The starting design is a 116-residue nanobody that sits against a largely helical surface of a bacterial ParE-like toxin domain-containing protein.

Target: MKIARTRSFKKEYEKLEVMMRDAVDKKLILLLKNSRHPSLRFKKVKGHAGIWEISITMHYRLLLLIEDNCYTMLRIGTHDILNKI

Starting binder: QVQLQESGGGLVQAGGSLRLSCVASGRTTGSFVYVWFRQAPGKERKFVAAIFRGITYSAESVKGRFTISRDNAKNTVHLQMNSLKPEDTAVYYCHSGKRFFLLLYWGKGTQVTVSS

Predicted starting complex, target first:
Amino acid sequence: MKIARTRSFKKEYEKLEVMMRDAVDKKLILLLKNSRHPSLRFKKVKGHAGIWEISITMHYRLLLLIEDNCYTMLRIGTHDILNKI
Amino acid sequence: QVQLQESGGGLVQAGGSLRLSCVASGRTTGSFVYVWFRQAPGKERKFVAAIFRGITYSAESVKGRFTISRDNAKNTVHLQMNSLKPEDTAVYYCHSGKRFFLLLYWGKGTQVTVSS
């Protein structure tokens, strides 16, 4: 399994407060441990093959692309990031 | 740069124990993530356990049998593996980084072979 990220994700992630960055990192570890964990709310993004969403908090979402055991972090932000893909 | 070296693998009978170590050379911080993965022959690399800010995580397949711990003073992470089973046979890799998505200082792996 490979883990990658886009430049957009890196930029968005680096703008987050430290506590939000830690929350993102904990959720990504949880995704590796158990993708069915309820707090992830892990689901496919309609209309975008291979794109998945996880919930970081009530308002923050992470979008990732899953292809051939490569997890690519695409975007992190509020739910309006779905309009930017 | 950080270099990682795994050690402690070997051949053990089912039901036995091993303790893996992952030693980081170079500068690390308390915010580093450490993740153990394993890869069986012909299989994909799978998550085993992680430690981040003192919180530990383990795959369901190893829960209760494997314990990850970190010694910040020695820049070392350990994986205590108890009640080993033949299906635990794999090369075990340590990965680390300042941020999960930037991971990727990683070791060369250490072989664990569990005989029935």
């Amino acid at each position: 399994m490979k883990i990658a990220r886009t430049r957009s994700f890196k930029k968005e992630y680096e703008k987050l407060e430290v506590m939000m960055r830690d929350a993102v990192d904990k959720k990504l570890i949880l995704l590796l441990k158990n993708s069915r964990h309820p707090s992830l709310r892990f689901k496919k993004v309609k209309g975008h093959a291979g794109i998945w969403e996880i919930s970081i908090t009530m308002h923050y979402r992470l979008l990732l692309l899953i292809e051939d055991n490569c997890y690519t972090m695409l975007r992190i932000g509020t739910h309006d990031i779905l309009n930017k893909i | 740069q950080v270099q990682l070296q795994e050690s402690g693998g070997g051949l053990v009978q089912a039901g036995g124990s091993l303790r893996l170590s992952c030693v980081a050379s170079g500068r690390t911080t308390g915010s580093f993530v450490y993740v153990w993965f394993r890869q069986a022959p012909g299989k994909e690399r799978k998550f085993v356990a992680a430690i981040f800010r003192g919180i530990t995580y383990s795959a369901e397949s190893v829960k209760g049998r494997f314990t990850i711990s970190r010694d910040n003073a020695k820049n070392t992470v350990h994986l205590q593996m108890n009640s080993l089973k033949p299906e635990d046979t794999a090369v075990y890799y340590c990965h680390s980084g300042k941020r999960f998505f930037l991971l990727l200082y990683w070791g060369k792996g250490t072989q664990v072979t569990v005989s029935s």

Numbering is sequential along each chain, not an antibody scheme. The binder's framework residue Phe47, CDR2 residues Phe52 and Tyr57, and CDR3 residue Phe100 gather around target Ile29. Binder Phe101 lies against target Phe9 and Tyr13, and binder Arg53 forms a salt bridge with target Asp22.

All structures and binding changes here are computed, not measured in the lab. Each step makes replacements in the best binder so far, called the reference.

## Step 1

Q: Is affinity likely to rise or fall with glutamate in place of Ser58, lysine in place of Arg99, aspartate in place of Phe101 and alanine in place of Leu102?

A: It is predicted to fall sharply, and no reliable pose emerges. Phe101 covers target Phe9 and Tyr13, a surface that probably suits a small charged group poorly.

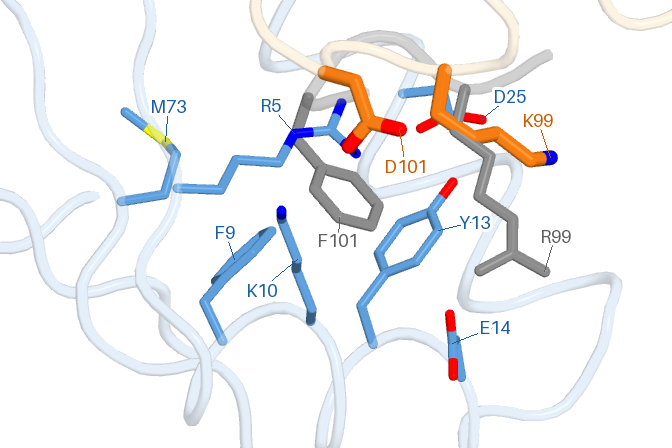
Lysine and aspartate in place of Arg99 and Phe101 near target Phe9 and Tyr13, with old side chains gray, new ones orange and target residues blue. Dashes in these pictures mark polar contacts in a single prediction; the text goes by what most predictions agree on, which may be fewer bonds.

## Step 2

Q: What happens to binding with tyrosine in place of Phe52, isoleucine in place of Phe100 and leucine in place of Phe101?

A: Predicted binding stays about level, so the reference stands. Tyr52 adds a hydrogen bond to target Asp22, Ile100 keeps most of the old ring's contacts, and Leu101 shifts toward target Ile3, Leu28 and Met73. Both CDR3 sites seem able to accept aliphatic side chains.

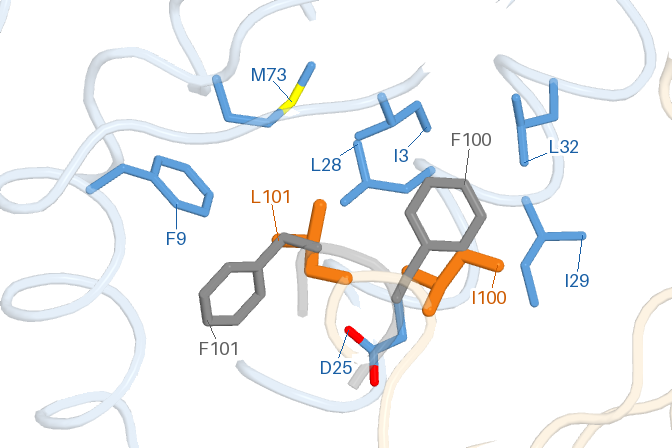
Isoleucine and leucine in place of Phe100 and Phe101, with target Phe9, Leu28 and Leu32.

## Step 3

Q: Would leucine in place of Tyr57, tyrosine in place of Arg99 and lysine in place of Phe101 improve the reference?

A: No, a large setback is predicted, with no dependable pose. Putting a charge where Phe101 meets the target's aromatic rings may again be costly, this time with the opposite sign.

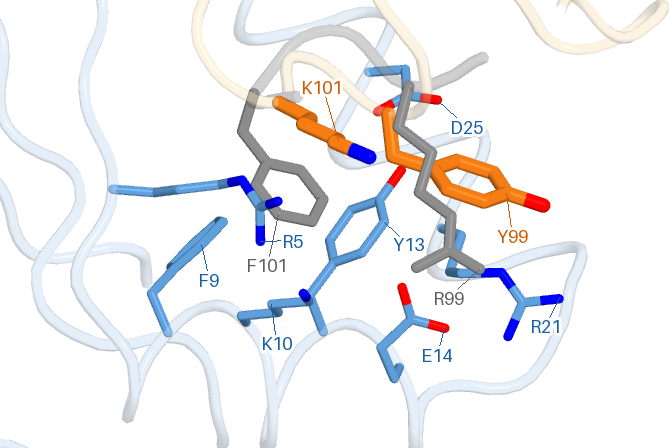
Tyrosine and lysine in place of Arg99 and Phe101, with target Phe9, Tyr13 and Arg21.

## Step 4

Q: Is binding worse with tryptophan in place of both Phe52 and Ser58, and glutamate in place of Phe100?

A: Yes, it is predicted to be worse. The new contacts are uncertain, but Phe100 normally rests on target Leu28, Ile29 and Leu32, whose side chains offer a carboxylate no partner.

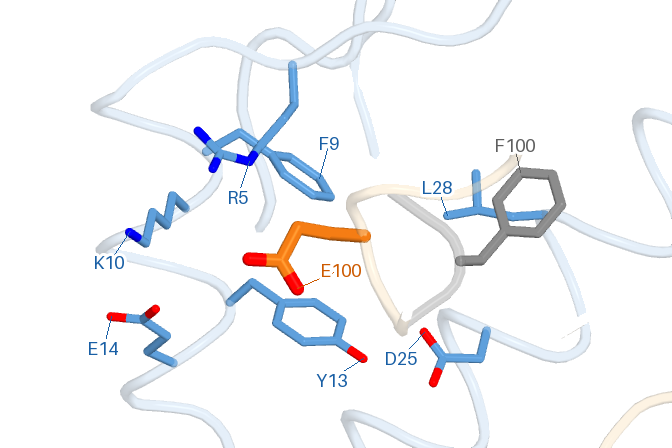
Glutamate in place of Phe100, with target Tyr13, Asp25 and Leu28.

## Step 5

Q: Would glutamate in place of Arg53, tryptophan in place of Ile55 and glutamine in place of Leu104 mature affinity?

A: No, predicted affinity erodes badly, and the binder cannot be placed with confidence. Ile55 and Leu104 have little or no target contact to lose, so suspicion falls on turning the salt bridge with target Asp22 into a repulsion.

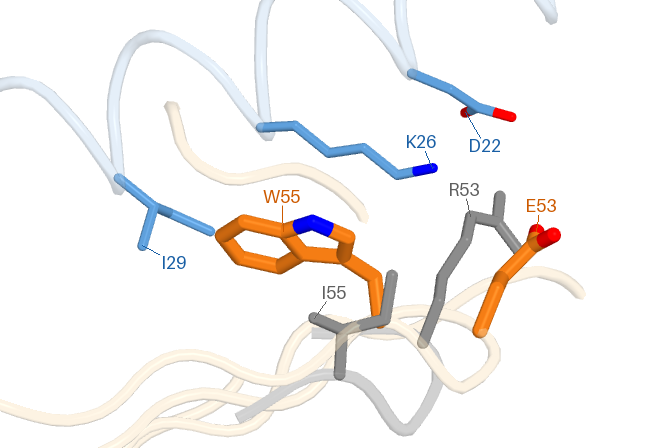
Glutamate and tryptophan in place of Arg53 and Ile55, with target Asp22 and Lys26.

## Step 6

Q: Is affinity likely to be gained or lost with tyrosine in place of Phe52, aspartate in place of Tyr57 and valine in place of Arg99?

A: A large loss is expected, and the pose is unresolved. Tyr52 is tolerated in step 2, so likelier causes are removing the binder ring that covers target Ile29 or the arginine lying against target Tyr13.

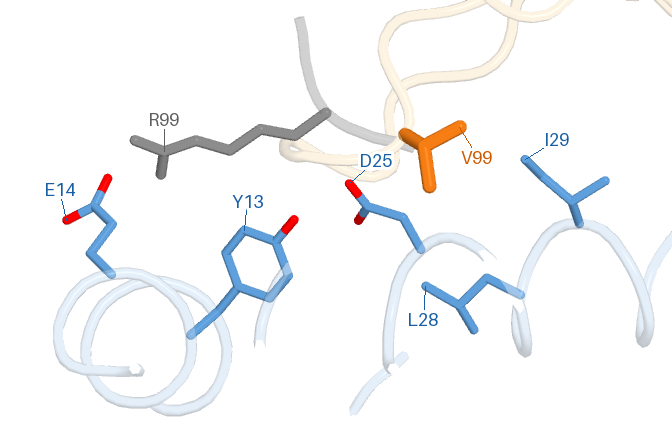
Valine in place of Arg99, with target Tyr13 and Asp25.

## Step 7

Q: How does binding respond to glutamate in place of Ile55, tyrosine in place of Ser58 and lysine in place of Leu102?

A: Predicted binding improves greatly, and this variant becomes the reference. Where Ile55 only grazes target Lys26, Glu55 in CDR2 lies against it and forms a salt bridge. That plausibly outweighs Tyr58 losing a backbone hydrogen bond to target Lys33 and Lys102 approaching the like-charged target Arg5, though no replacement is tested alone.

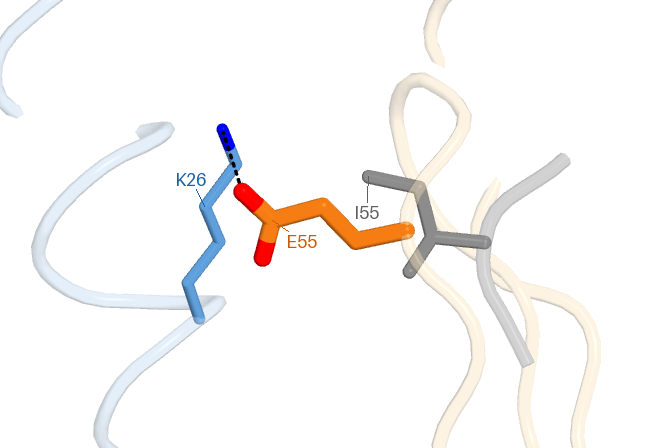
Glutamate in place of Ile55, with target Lys26.

## Step 8

Q: Would tyrosine in place of Phe52, aspartate in place of Glu55, threonine in place of Arg99 and tryptophan in place of Phe100 be an improvement?

A: No, the prediction is a major setback, without a trustworthy pose. The shorter Asp55 may struggle to reach target Lys26, and Trp100 may crowd its site. Threonine also cannot keep the salt bridges Arg99 now makes with target Asp22 and Asp25.

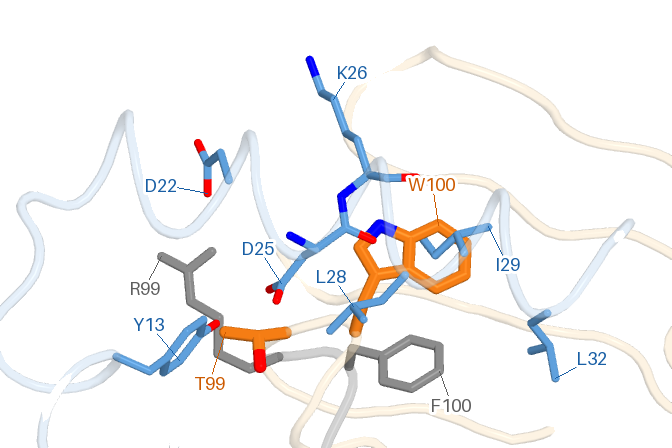
Threonine and tryptophan in place of Arg99 and Phe100, laid onto the earlier design's pose, with target Asp22, Asp25 and Leu28.

## Step 9

Q: Does the nanobody bind worse with proline in place of Ser31, phenylalanine in place of Tyr57 and glycine in place of Arg99?

A: Yes, modelled binding is worse. Phe57 keeps target Ile29 and adds Leu30, but Gly99 gives up the salt bridges to target Asp22 and Asp25. Position 31 in CDR1 makes no lasting contact either way, so any effect of proline is probably indirect.

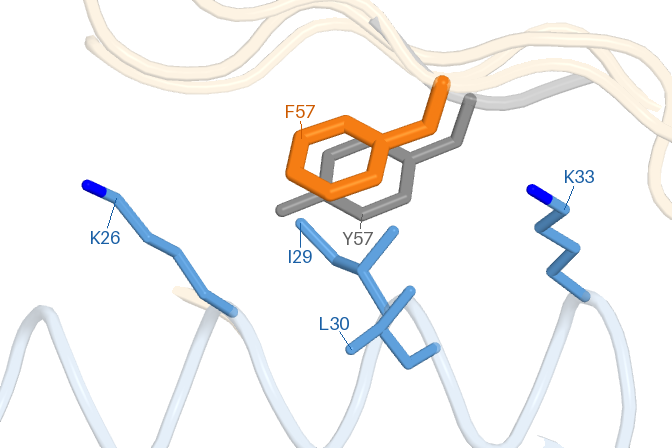
Phenylalanine in place of Tyr57, with target Ile29 and Leu30.

## Step 10

Q: Does affinity mature with isoleucine in place of Arg53, phenylalanine in place of Tyr58 and leucine in place of Phe100?

A: No, computed affinity drops steeply. Ile53 still touches target Asp22 but cannot pair with its charge, and Leu100 no longer reaches target Ile3 or Asp25. Phe58 restores a backbone hydrogen bond to target Lys33, apparently too little to compensate.

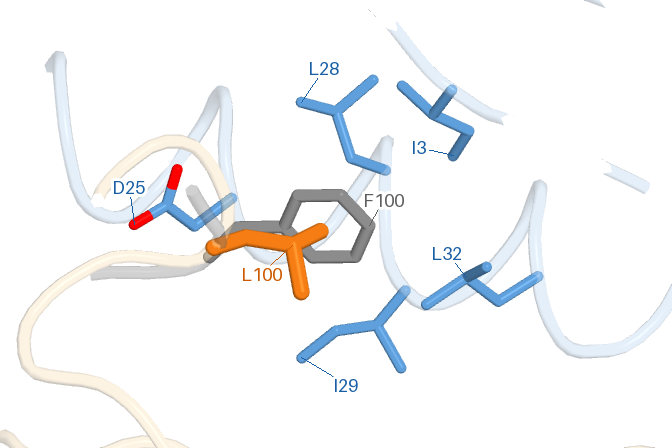
Leucine in place of Phe100, with target Ile3, Asp25 and Leu28.

## Step 11

Q: Should affinity rise or fall with phenylalanine in place of Tyr57, aspartate in place of Tyr58 and asparagine in place of Phe101?

A: A steep fall is predicted. Asn101 makes a backbone hydrogen bond to target Arg5 but abandons target Ile3, Ala4, Leu28 and Met73. The CDR2 contacts change little, so lost hydrophobic burial is the likelier cause.

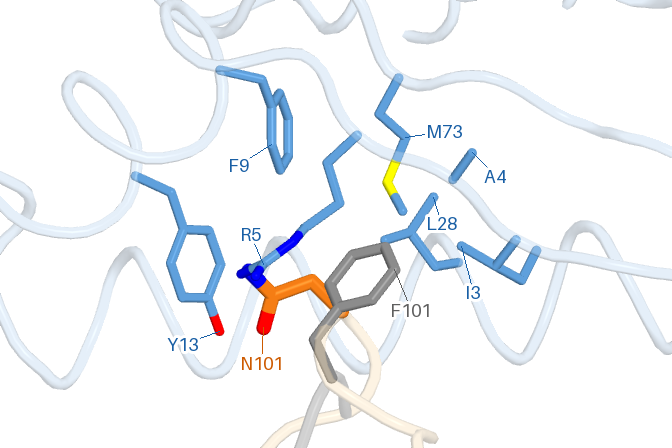
Asparagine in place of Phe101, with target Arg5, Leu28 and Met73.

## Step 12

Q: What becomes of binding with histidine in place of both Ala50 and Phe52, and tyrosine in place of Phe101?

A: It is expected to deteriorate greatly, and no clear pose is found. The histidines bring polar rings to positions beside target Ile29, while tyrosine adds a hydroxyl to a ring near target Leu28 and Met73. Either could disturb nonpolar packing.

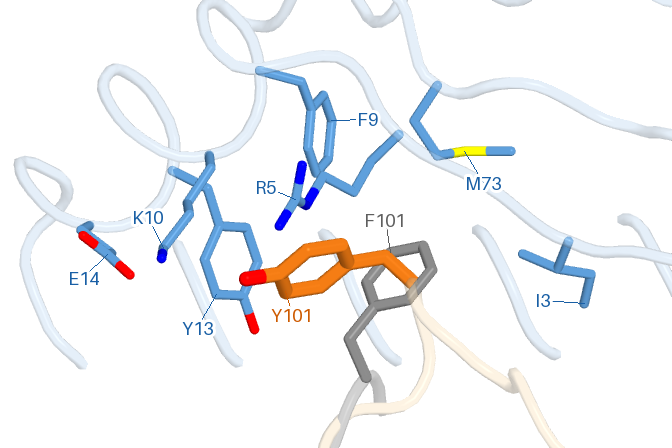
Tyrosine in place of Phe101, with target Phe9, Tyr13 and Met73.

## Step 13

Q: Would leucine in place of Phe52, phenylalanine in place of Tyr57, glycine in place of Arg99 and glutamate in place of Leu103 improve the reference?

A: Yes, an improvement is predicted, and all four are carried forward. Leu52 retains target Asp25, Lys26 and Ile29, Phe57 spans target Lys26, Ile29 and Leu30, and binder Phe47 and Ala50 close onto target Ile29. Since Phe57 and Gly99 also appear in step 9, the difference may lie in Leu52, the non-contacting Glu103 or the absence of Pro31.

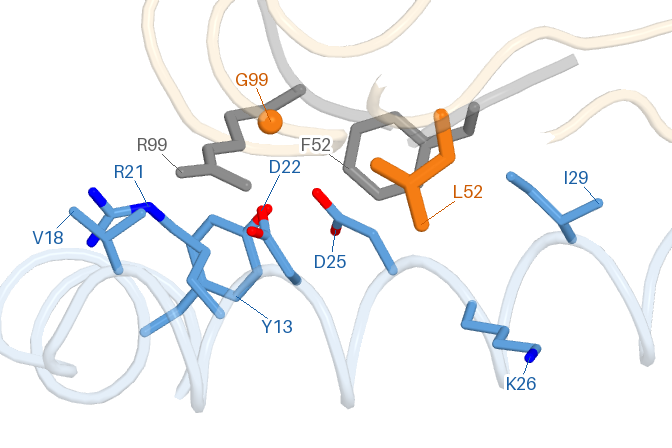
Leucine and glycine in place of Phe52 and Arg99, with target Asp25, Lys26 and Ile29.

## Step 14

Q: Is binding weaker with glutamate in place of Gly99, leucine in place of Phe100 and tyrosine in place of Phe101?

A: Yes, it is predicted to be far weaker. Leu100 loses backbone hydrogen bonds to target Tyr13 and Asp25, along with packing against target Ile29. Tyr101 leaves target Leu28 and Met73, and Glu99 finds no stable partner, suggesting that CDR3 sits less snugly.

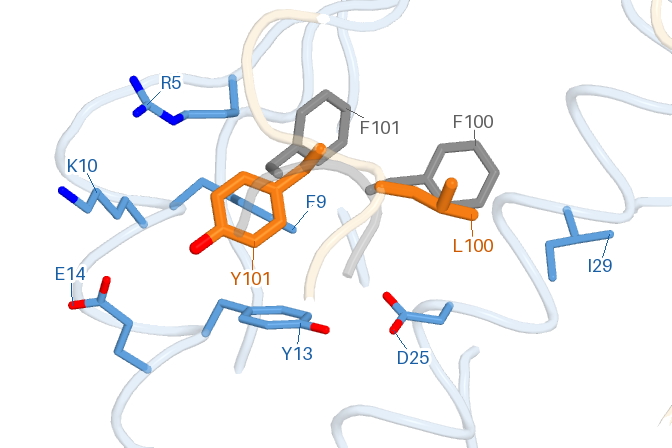
Leucine and tyrosine in place of Phe100 and Phe101, with the old binder laid onto the new pose beside target Tyr13, Asp25 and Ile29.

## Step 15

Q: Would asparagine in place of Gly30, isoleucine in place of Val33 and serine in place of Leu104 count as affinity maturation?

A: Yes, predicted affinity matures, making this the reference. Val33 in CDR1 only brushes target Ile29, whereas the larger Ile33 rests against both it and target Asp25. Binder Phe101 and Lys102 gain hydrogen bonds to target Tyr13 and Glu14, although Phe100 sheds some packing. Better filling at position 33 is a plausible cause, but Asn30 and Ser104 could act without touching the target.

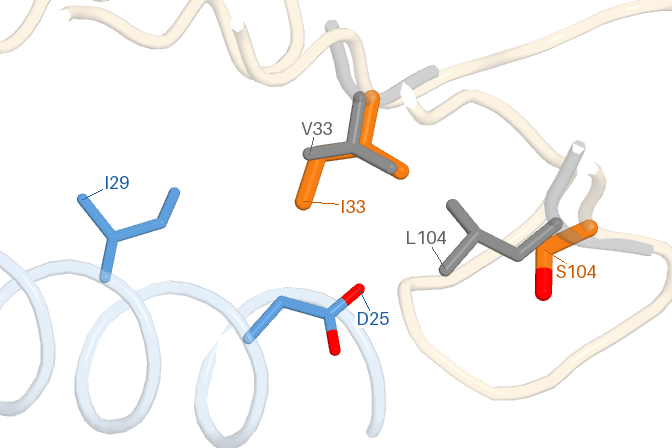
Isoleucine and serine in place of Val33 and Leu104, with target Asp25 and Ile29.

## Step 16

Q: Is a gain or loss of affinity likely with leucine in place of Phe32, isoleucine in place of Ala50 and methionine in place of Arg53?

A: A heavy loss is predicted, leaving the pose in doubt. Methionine cannot form the salt bridge to target Asp22. Ile50 may also crowd target Ile29, and Leu32 may cover target Val18 less well than the ring does.

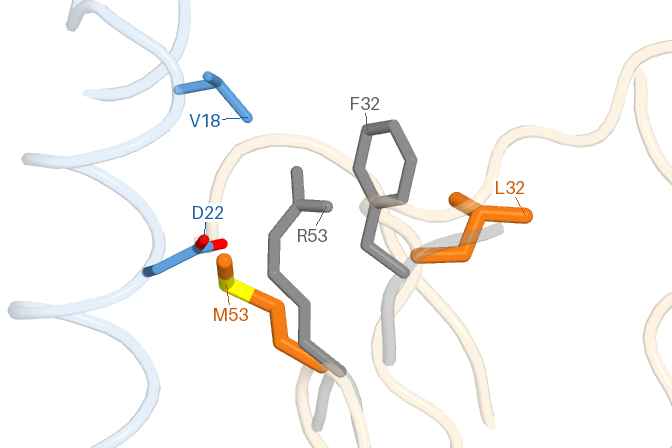
Leucine and methionine in place of Phe32 and Arg53, laid onto the earlier design's pose, with target Val18 and Asp22.

## Step 17

Q: What happens to binding with arginine in place of Leu52, serine in place of Arg53 and leucine in place of Phe101?

A: Modelled binding deteriorates severely, with no settled pose. Leu101 is tolerated in step 2, which points toward CDR2: serine removes the charge paired with target Asp22, while Arg52 may repel target Lys26.

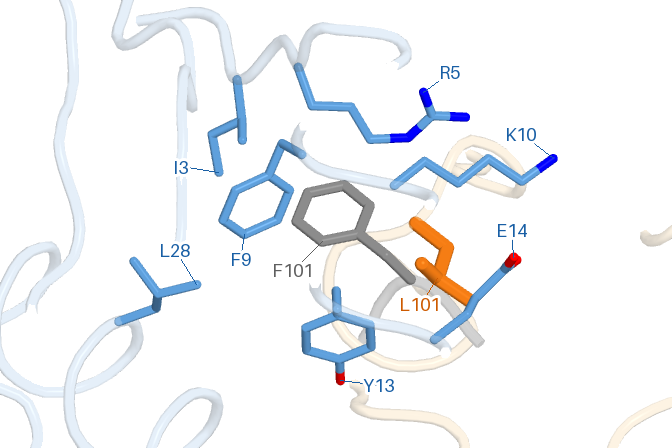
Leucine in place of Phe101, with target Phe9, Tyr13 and Leu28.

## Step 18

Q: Would glutamine in place of Leu52, leucine in place of Phe57 and serine in place of Gly99 make a better binder?

A: No, a large setback is expected. Gln52 trades its packing along the target helix for a hydrogen bond to target Asp22. Ser99 hydrogen-bonds to target Arg21, but binder Lys102 loses its packing against target Tyr13 and its bond to the target's Glu14 backbone. The new polar contacts apparently do not repay these losses.

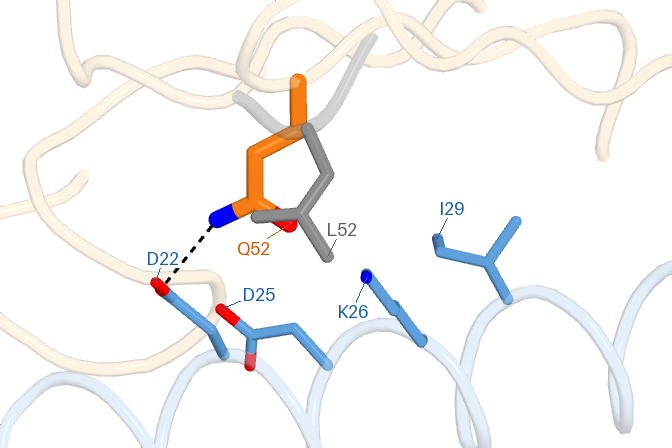
Glutamine in place of Leu52, with target Asp22, Asp25, Lys26 and Ile29.

## The resulting design

The best design is that of step 15, which combines the replacements of steps 7, 13 and 15 and is predicted to bind far better than the start.

Final binder: QVQLQESGGGLVQAGGSLRLSCVASGRTTNSFIYVWFRQAPGKERKFVAAILRGETFYAESVKGRFTISRDNAKNTVHLQMNSLKPEDTAVYYCHSGKGFFKESYWGKGTQVTVSS

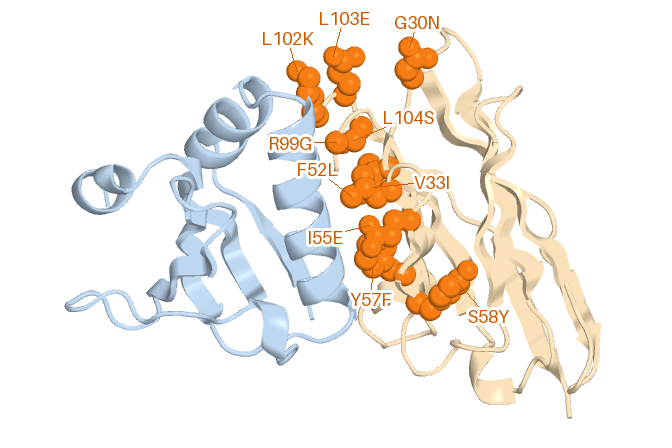
The final complex, with the target pale blue, the binder pale orange and side chains that differ from the start as orange spheres.

## What this target wants

The predictions favor hydrophobic cover for target Leu28, Ile29 and Leu32, supplied by binder Ile33, Phe37, Phe47, Ala50, Leu52, Phe57 and Phe100. Binder Phe101 extends that cover to target Phe9 and Tyr13, and CDR3 backbone hydrogen bonds accompany it. Alongside this patch they favor complementary charges: binder Arg53 for target Asp22, and binder Glu55 for target Lys26.

Because the replacements come in groups, lessons about single positions remain inferences. The predictions lean against charged side chains at binder positions 100 and 101, added polarity at 101, and histidine, glutamine or arginine at 52. Phenylalanine is the best-supported choice at 100 and 101, and Arg53 is worth keeping, since every variant that replaces it is predicted to bind far worse.